# Substitutions in a minibinder against ribosomal protein L7Ae

Target, ribosomal protein L7Ae from Lactobacillus iners: MINRLNNKALNMLGLAQKAGKMVGGYDATNIAILNKKAILVFIASDISNNTREKVLFACQKNNINVCRQFSTAELSHIMGKNRKILAVTDSGFAKAIMKKINEGE

Starting minibinder, 80 residues: NNDTPEERRQKDELREQIYEVLTQLVQLEEQGKLSEEDKREANRLIRGQSAVAGNEKKTVEDRRQFLEKAQKLLAKIQGQ

In silico complex, binder last:
């Protein structure tokens, strides 16, 4: 009950993970941002302010969309390990996920 | 890319349908409902979808054929 109705964007993120179209963690995400492979970045809602500001700055500088609505627990569940920062590296998945986020569904 | 507006709309719609079917396959796998053969095919489709649904050089018909393969697997697993 909880997960199926809770967020369609998280379901799409799970598919992107299974498809090999994500990177996880601060260092890998920064590399993906700098190499222009990151298209949509997730920053855990409960991350420290210092880390959040660093990642937001990198995304803003590189015109990368950011989602901040999901907790560390939610992102970690998708990745299967403790992760506060993720990047989607596929434009199709990124567009579909952003659509779900923007529709609130 | 020489897509007409209608071709762009069709490609986007087919991409969404492909994602929906693949998401259902992931859920069925997590529920333990796939044979080893069906797991291999589902994973092949999941890992291969971007070469079709995310590739501007692939046609609307290429996407339809991919969707049909995914739907056939889903129907097989669900007993349809």

All structures and binding outcomes here were predicted by computation, and none came from an assay.

The site lay mainly on target helices. From binder helix 1, Y19 rested against target M12, L15, G92, F93 and A96 and hydrogen-bonded to the G92 backbone, while binder L22, T23 and V26 met target L15, N11 and K18, respectively. From binder helix 2, I46 covered target L15, K18 and A19, and Q49 touched target F93.

## R15Q and E16D

R15Q with E16D improved predicted binding relative to the starting design. Binder E16 had only grazed target A96 and K100, whereas the shorter D16 formed a salt bridge with target K99. Binder position 15 had no lasting contact either way, so the bridge was the likelier cause, though it was not isolated. This mutant became the running best.

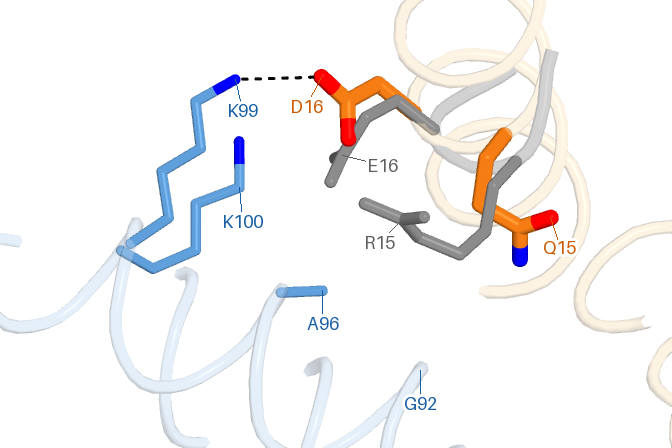
E16D and R15Q near target G92, A96, K99 and K100, with old side chains gray, new ones orange and target residues blue. In every panel, a dashed line is a polar contact in that particular model; a bond that most other predictions lack is treated as absent in the text.

## V26E and R47Q

Carrying V26E and R47Q, the binder was greatly impaired in predicted binding against the running best. Binder E26 kept valine's contact with target K18 and added L15, while binder position 47 shifted from brushing target K18 to resting on A19. Placing a carboxylate against leucine, without gaining a salt bridge, may have been costly.

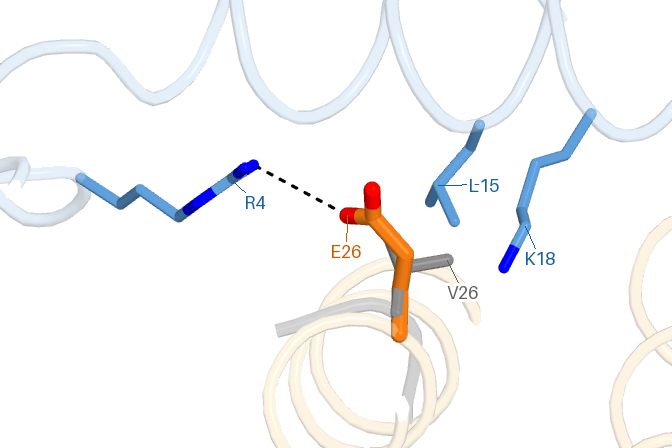
V26E with target R4, L15 and K18.

## Y19F, V26L and E29L

The modelled interaction of the Y19F, V26L and E29L mutant lost strength against the running best. Binder F19 lacked tyrosine's hydroxyl and lost target F93, binder L26 added target L15, and binder L29 gave up the salt bridge to target K18. Binder D16 switched its bridge to target K100, leaving target K99 to binder D12. Either missing polar group could have contributed.

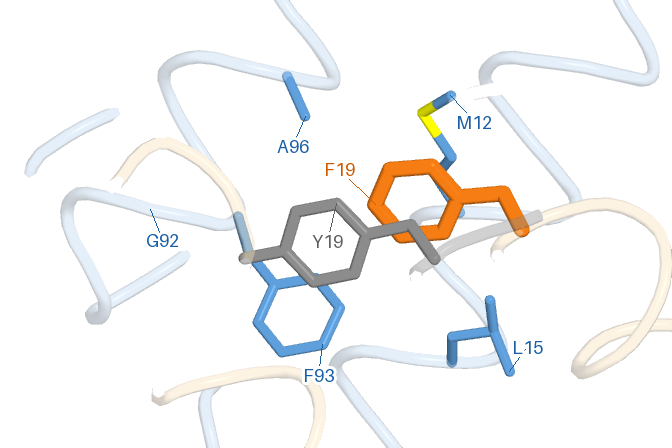
Y19F with target M12, L15, G92, F93 and A96.

## D12F, L22W and I46W

D12F, L22W and I46W were predicted to make the design bind far worse than the running best. The pose changed: binder position 12 left its salt bridge with target K95 for C59, Q60 and V66, binder W22 left target L15 for I2 and R4, and binder W46 had no stable partner. The tryptophans were perhaps too bulky for the original fit.

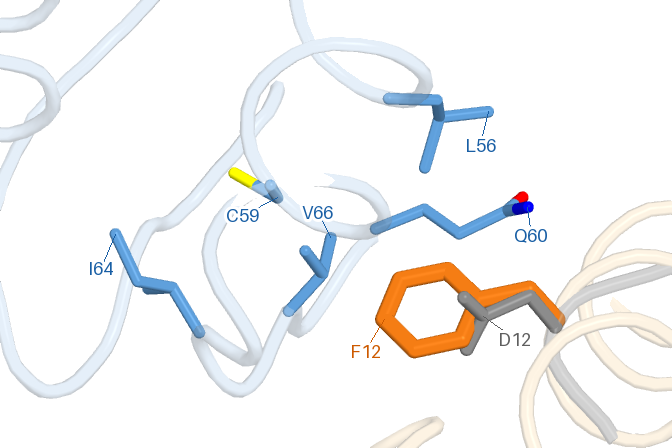
D12F with target L56, C59, Q60, I64 and V66, the old binder laid onto the new pose.

## Y19A, L22Y and T23I

Together, Y19A, L22Y and T23I sharply reduced computed binding relative to the running best. The mutant could not be placed reliably, so its contacts were unknown. Alanine removed the ring that had covered target M12, L15, F93 and A96, a plausible cause that could not be separated from the other substitutions.

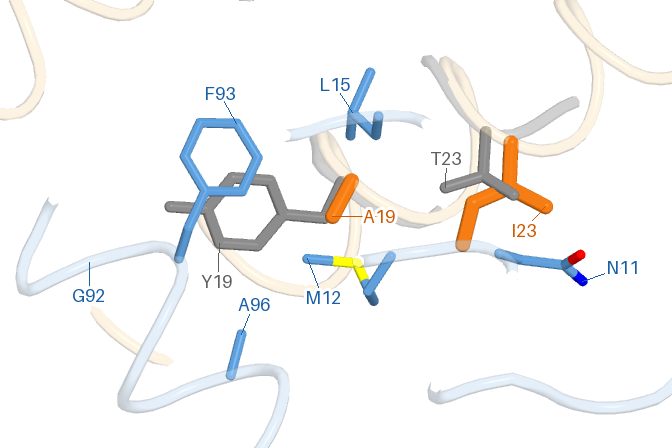
Y19A and T23I laid onto the earlier pose, with target N11, M12, L15, G92, F93 and A96.

## L22V, E29A and R47K

With L22V, E29A and R47K, the binder was severely impaired in modelled binding compared with the running best. No dependable arrangement emerged. R47K preserved charge, so shortening the leucine that met target L15 and removing the acid paired with target K18 seemed likelier causes.

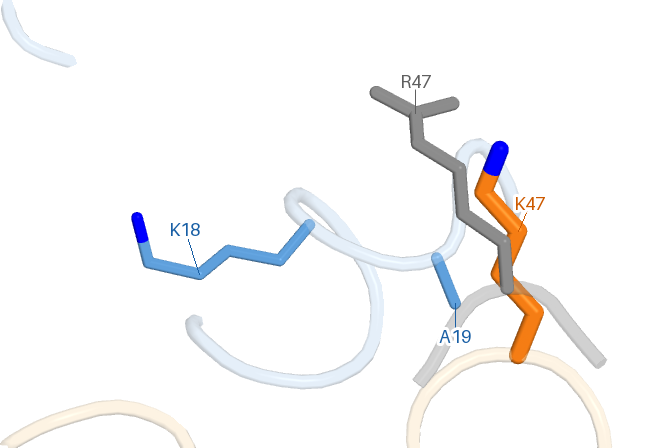
R47K with target K18 and A19.

## L25F and E30F

The predicted interaction of the L25F and E30F mutant kept roughly the strength of the running best. Unlike the glutamate, binder F30 reached target H77, while binder position 25 stayed out of contact. Binder T23 and V26 also gained target L15, but these additions brought no clear benefit, and neither substitution was kept.

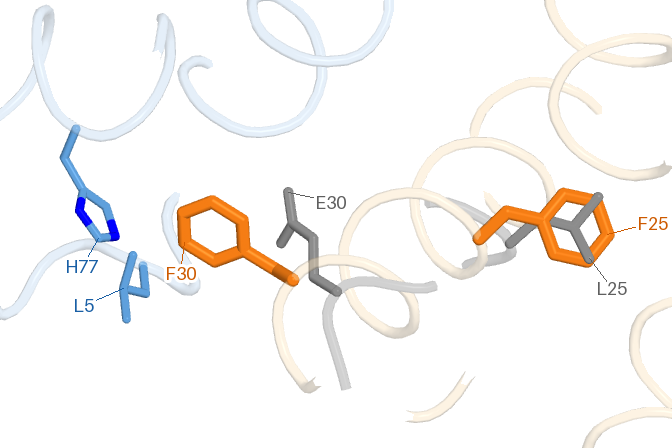
E30F and L25F with target L5 and H77.

## D16P, L22E and T23K

D16P, L22E and T23K made expected binding far worse than that of the running best. The complex had no trustworthy geometry. Proline could not bridge to target K99 and may have disturbed binder helix 1, while the other substitutions put charges where neutral side chains had met target L15 and N11.

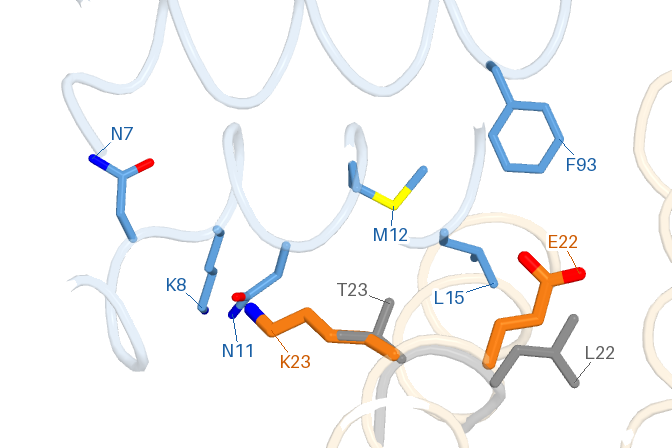
T23K and L22E laid onto the earlier pose, with target N7, K8, N11, M12, L15 and F93.

## T23A and E30F

T23A with E30F did essentially nothing to predicted binding relative to the running best. Binder A23 retained target N11 and added L15, and binder F30 again met target H77. Binder E20 gained a salt bridge to target K100, but binder Q49 lost target F93. Gains and losses may have cancelled, and the running best stood.

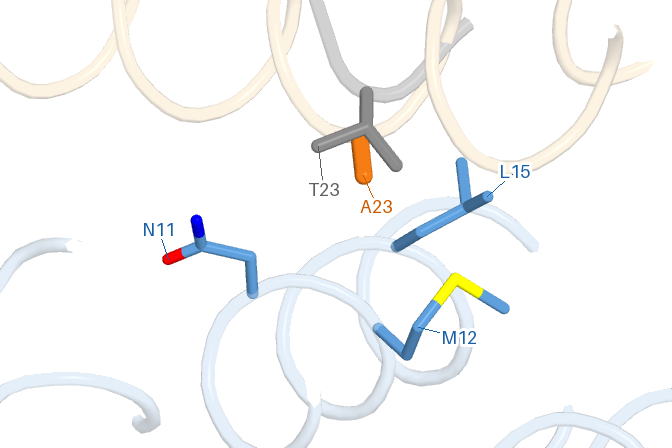
T23A with target N11, M12 and L15.

## D12Y and D16Y

Carrying D12Y and D16Y, the binder fell far below the running best in computed binding. Its position on the target was uncertain. The aspartates had paired with target K95 and K99, and two bulky rings apparently could not make up for those bridges.

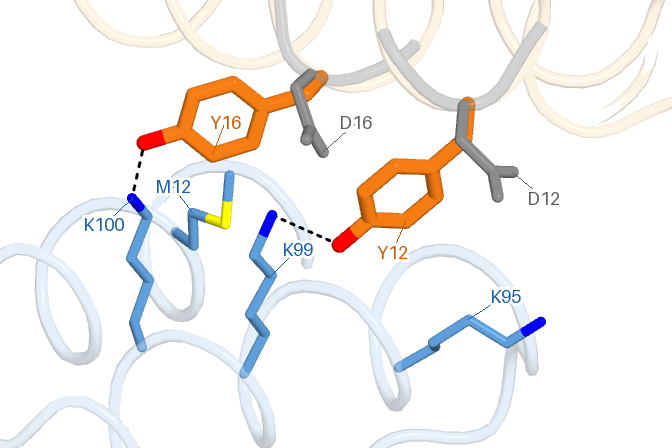
D16Y and D12Y with target M12, K95, K99 and K100.

## D16M, T23A and Q24E

The modelled interaction of the D16M, T23A and Q24E mutant gained strength over the running best. Binder M16 traded the salt bridge for packing against target A96, K99 and K100, plausibly because flexible methionine suits alanine and the hydrocarbon stems of lysines. Binder A23 added target L15, and binder E24 made no lasting contact. Binder E20 bridged to target K100, while binder V26 and Q27 gained target L15 and N11, respectively.

T23A had shown no benefit alongside E30F, which pointed toward methionine without proving its role. All three substitutions were carried forward.

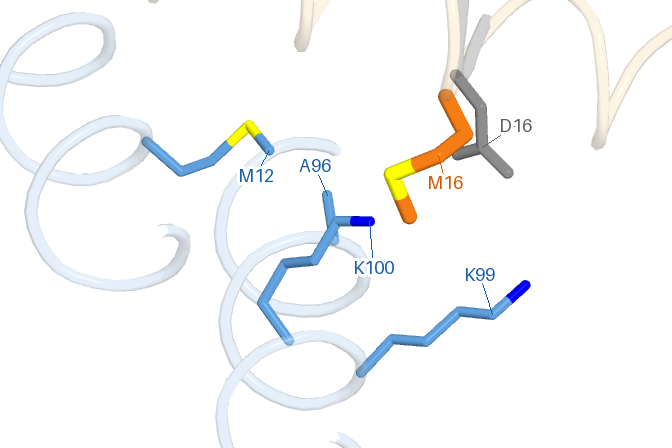
D16M with target M12, A96, K99 and K100.

## D12L, M16A and V26F

D12L, M16A and V26F were predicted to make the design bind far worse than the new running best. Neither L12 nor A16 of the binder held the target, so methionine's packing was gone. Binder F26 spread onto target N11 and G14, but binder Y19 and A23 lost target L15, suggesting that the ring displaced its neighbours.

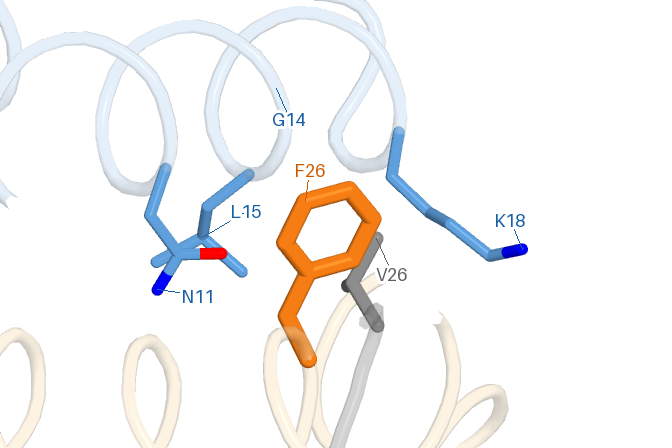
V26F with target N11, G14, L15 and K18.

## D12N, L22P and E29F

The effect of D12N, L22P and E29F was a large drop in computed binding from the running best. No reliable complex was obtained. Binder D12 had only skimmed target K95, so a mid-helix proline and removal of the acid facing target K18 were the stronger suspects.

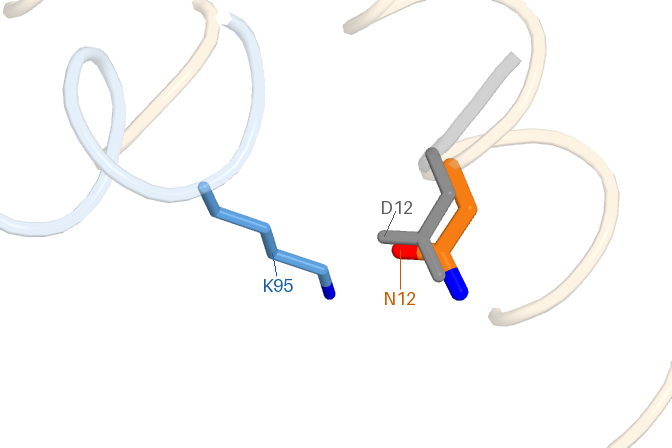
D12N laid onto the earlier pose, with target K95.

## A23E and E29L

Bearing A23E and E29L, the binder was greatly impaired in predicted binding relative to the running best. Binder E23 still lay against target N11 and L15, probably a poor setting for a charge. Binder L29 lost the bridge to target K18, and binder M16, Y19 and E20 lost their respective links to target K99, G92 and K100.

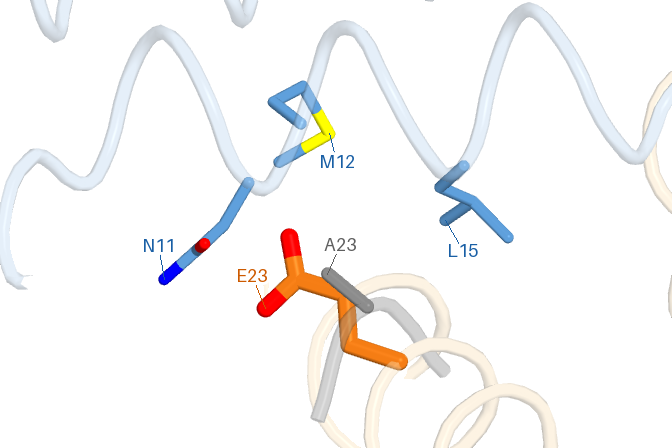
A23E with target N11, M12 and L15.

## E20Q, Q27H and Q49Y

The computed interaction of the E20Q, Q27H and Q49Y mutant lost much strength against the running best. The original side chains had met target K100, N11 and F93, respectively, but the mutant had no credible placement. Removing the charge that paired with target K100 was one possible cause, and the new rings were another.

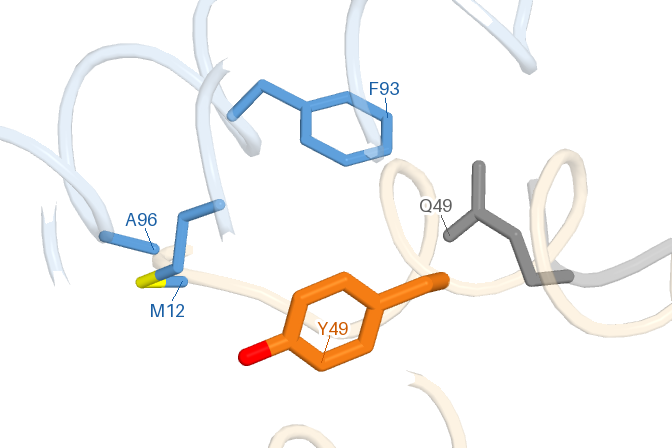
Q49Y with target M12, F93 and A96.

## M16E, E30D and K39R

M16E, E30D and K39R made modelled binding far worse than that of the running best. Binder E16 bridged to target K99 and K100, yet lost target A96 and approached the like charge of target E103. Binder D30 and R39 had no stable partners. The bridges seemingly did not repay the lost packing and added repulsion.

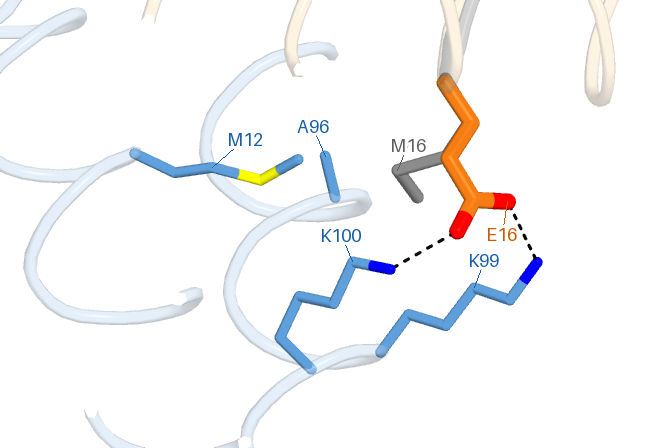
M16E with target M12, A96, K99 and K100.

## R8K, E30F and R63K

R8K, E30F and R63K improved predicted binding over the running best. Binder F30 settled against target H77, which the glutamate had only brushed, and neither new lysine engaged the target. Target M12 exchanged binder Y19 for binder M16, E20 and A23, while binder Q49 slipped from target F93. Earlier mutants containing E30F had been neutral, so its contact did not fully explain the gain. All three substitutions were kept.

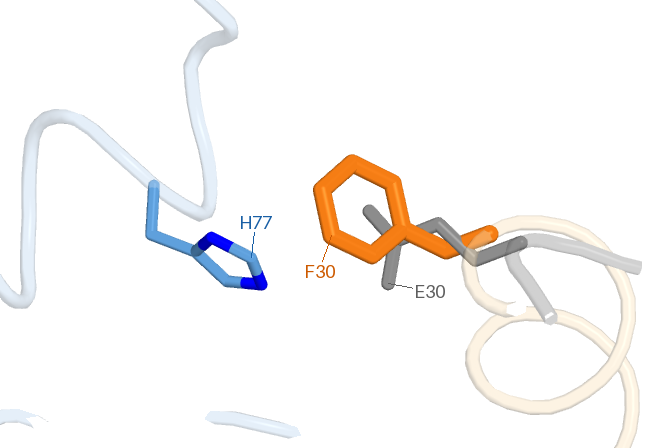
E30F with target H77.

## V26I, I46F and Q49E

Carrying V26I, I46F and Q49E, the binder was far weaker in expected binding than the running best. Binder I26 and F46 kept the partners of their predecessors, and binder E49 lost a faint contact with target F93. Binder M16, Y19 and E29 lost their respective links to target M12, G92 and K18, suggesting that added bulk had shifted the fit.

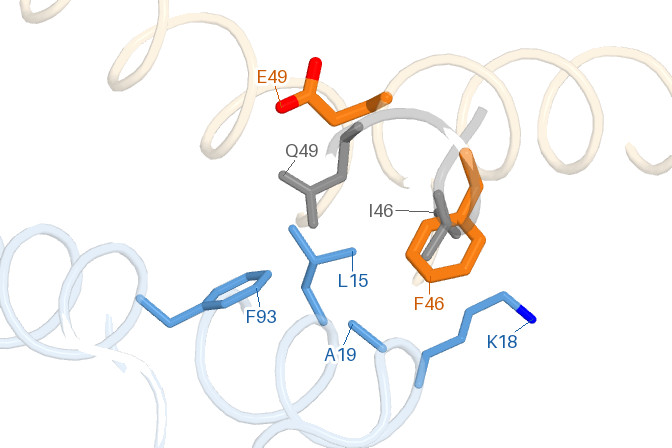
I46F and Q49E with target L15, K18, A19 and F93.

## The resulting design

The overall best design: NNDTPEEKRQKDELQMQIYEVLAELVQLEFQGKLSEEDKREANRLIRGQSAVAGNEKKTVEDKRQFLEKAQKLLAKIQGQ

It differed from the start by R8K, R15Q, E16M, T23A, Q24E, E30F and R63K, and was predicted to bind far better, through a confidently modelled interface.

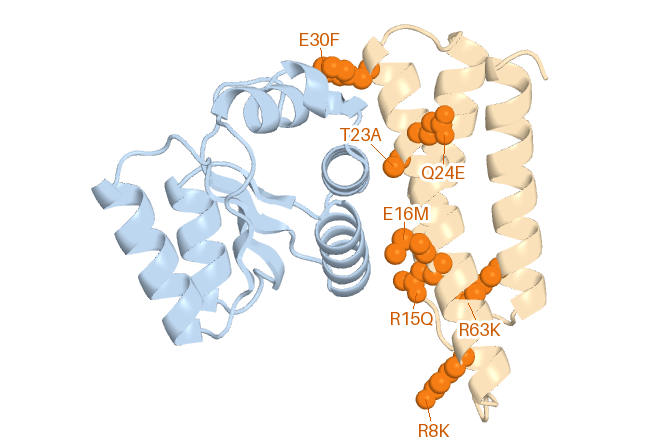
The whole final complex, with the target pale blue, the binder pale orange and side chains that differ from the start as orange spheres.

## What the predictions favored

The predictions favored modest nonpolar side chains around target L15, supplied by binder L22, A23, V26 and I46. Beside them, they favored binder Y19 against target G92, F93 and A96, and a flexible binder M16 across target M12, A96 and K99. Acids suited binder positions 20 and 29, opposite target K100 and K18. Binder Q27 and F30 added contacts with target N11 and H77, of less certain value.

Because substitutions always came in groups, the preferences at single positions remained inferences. The patterns to avoid were charges or aromatic rings at binder positions 22, 23, 26 and 46, proline within helix 1, replacement of binder Y19, and removal of the acids at binder positions 20 and 29.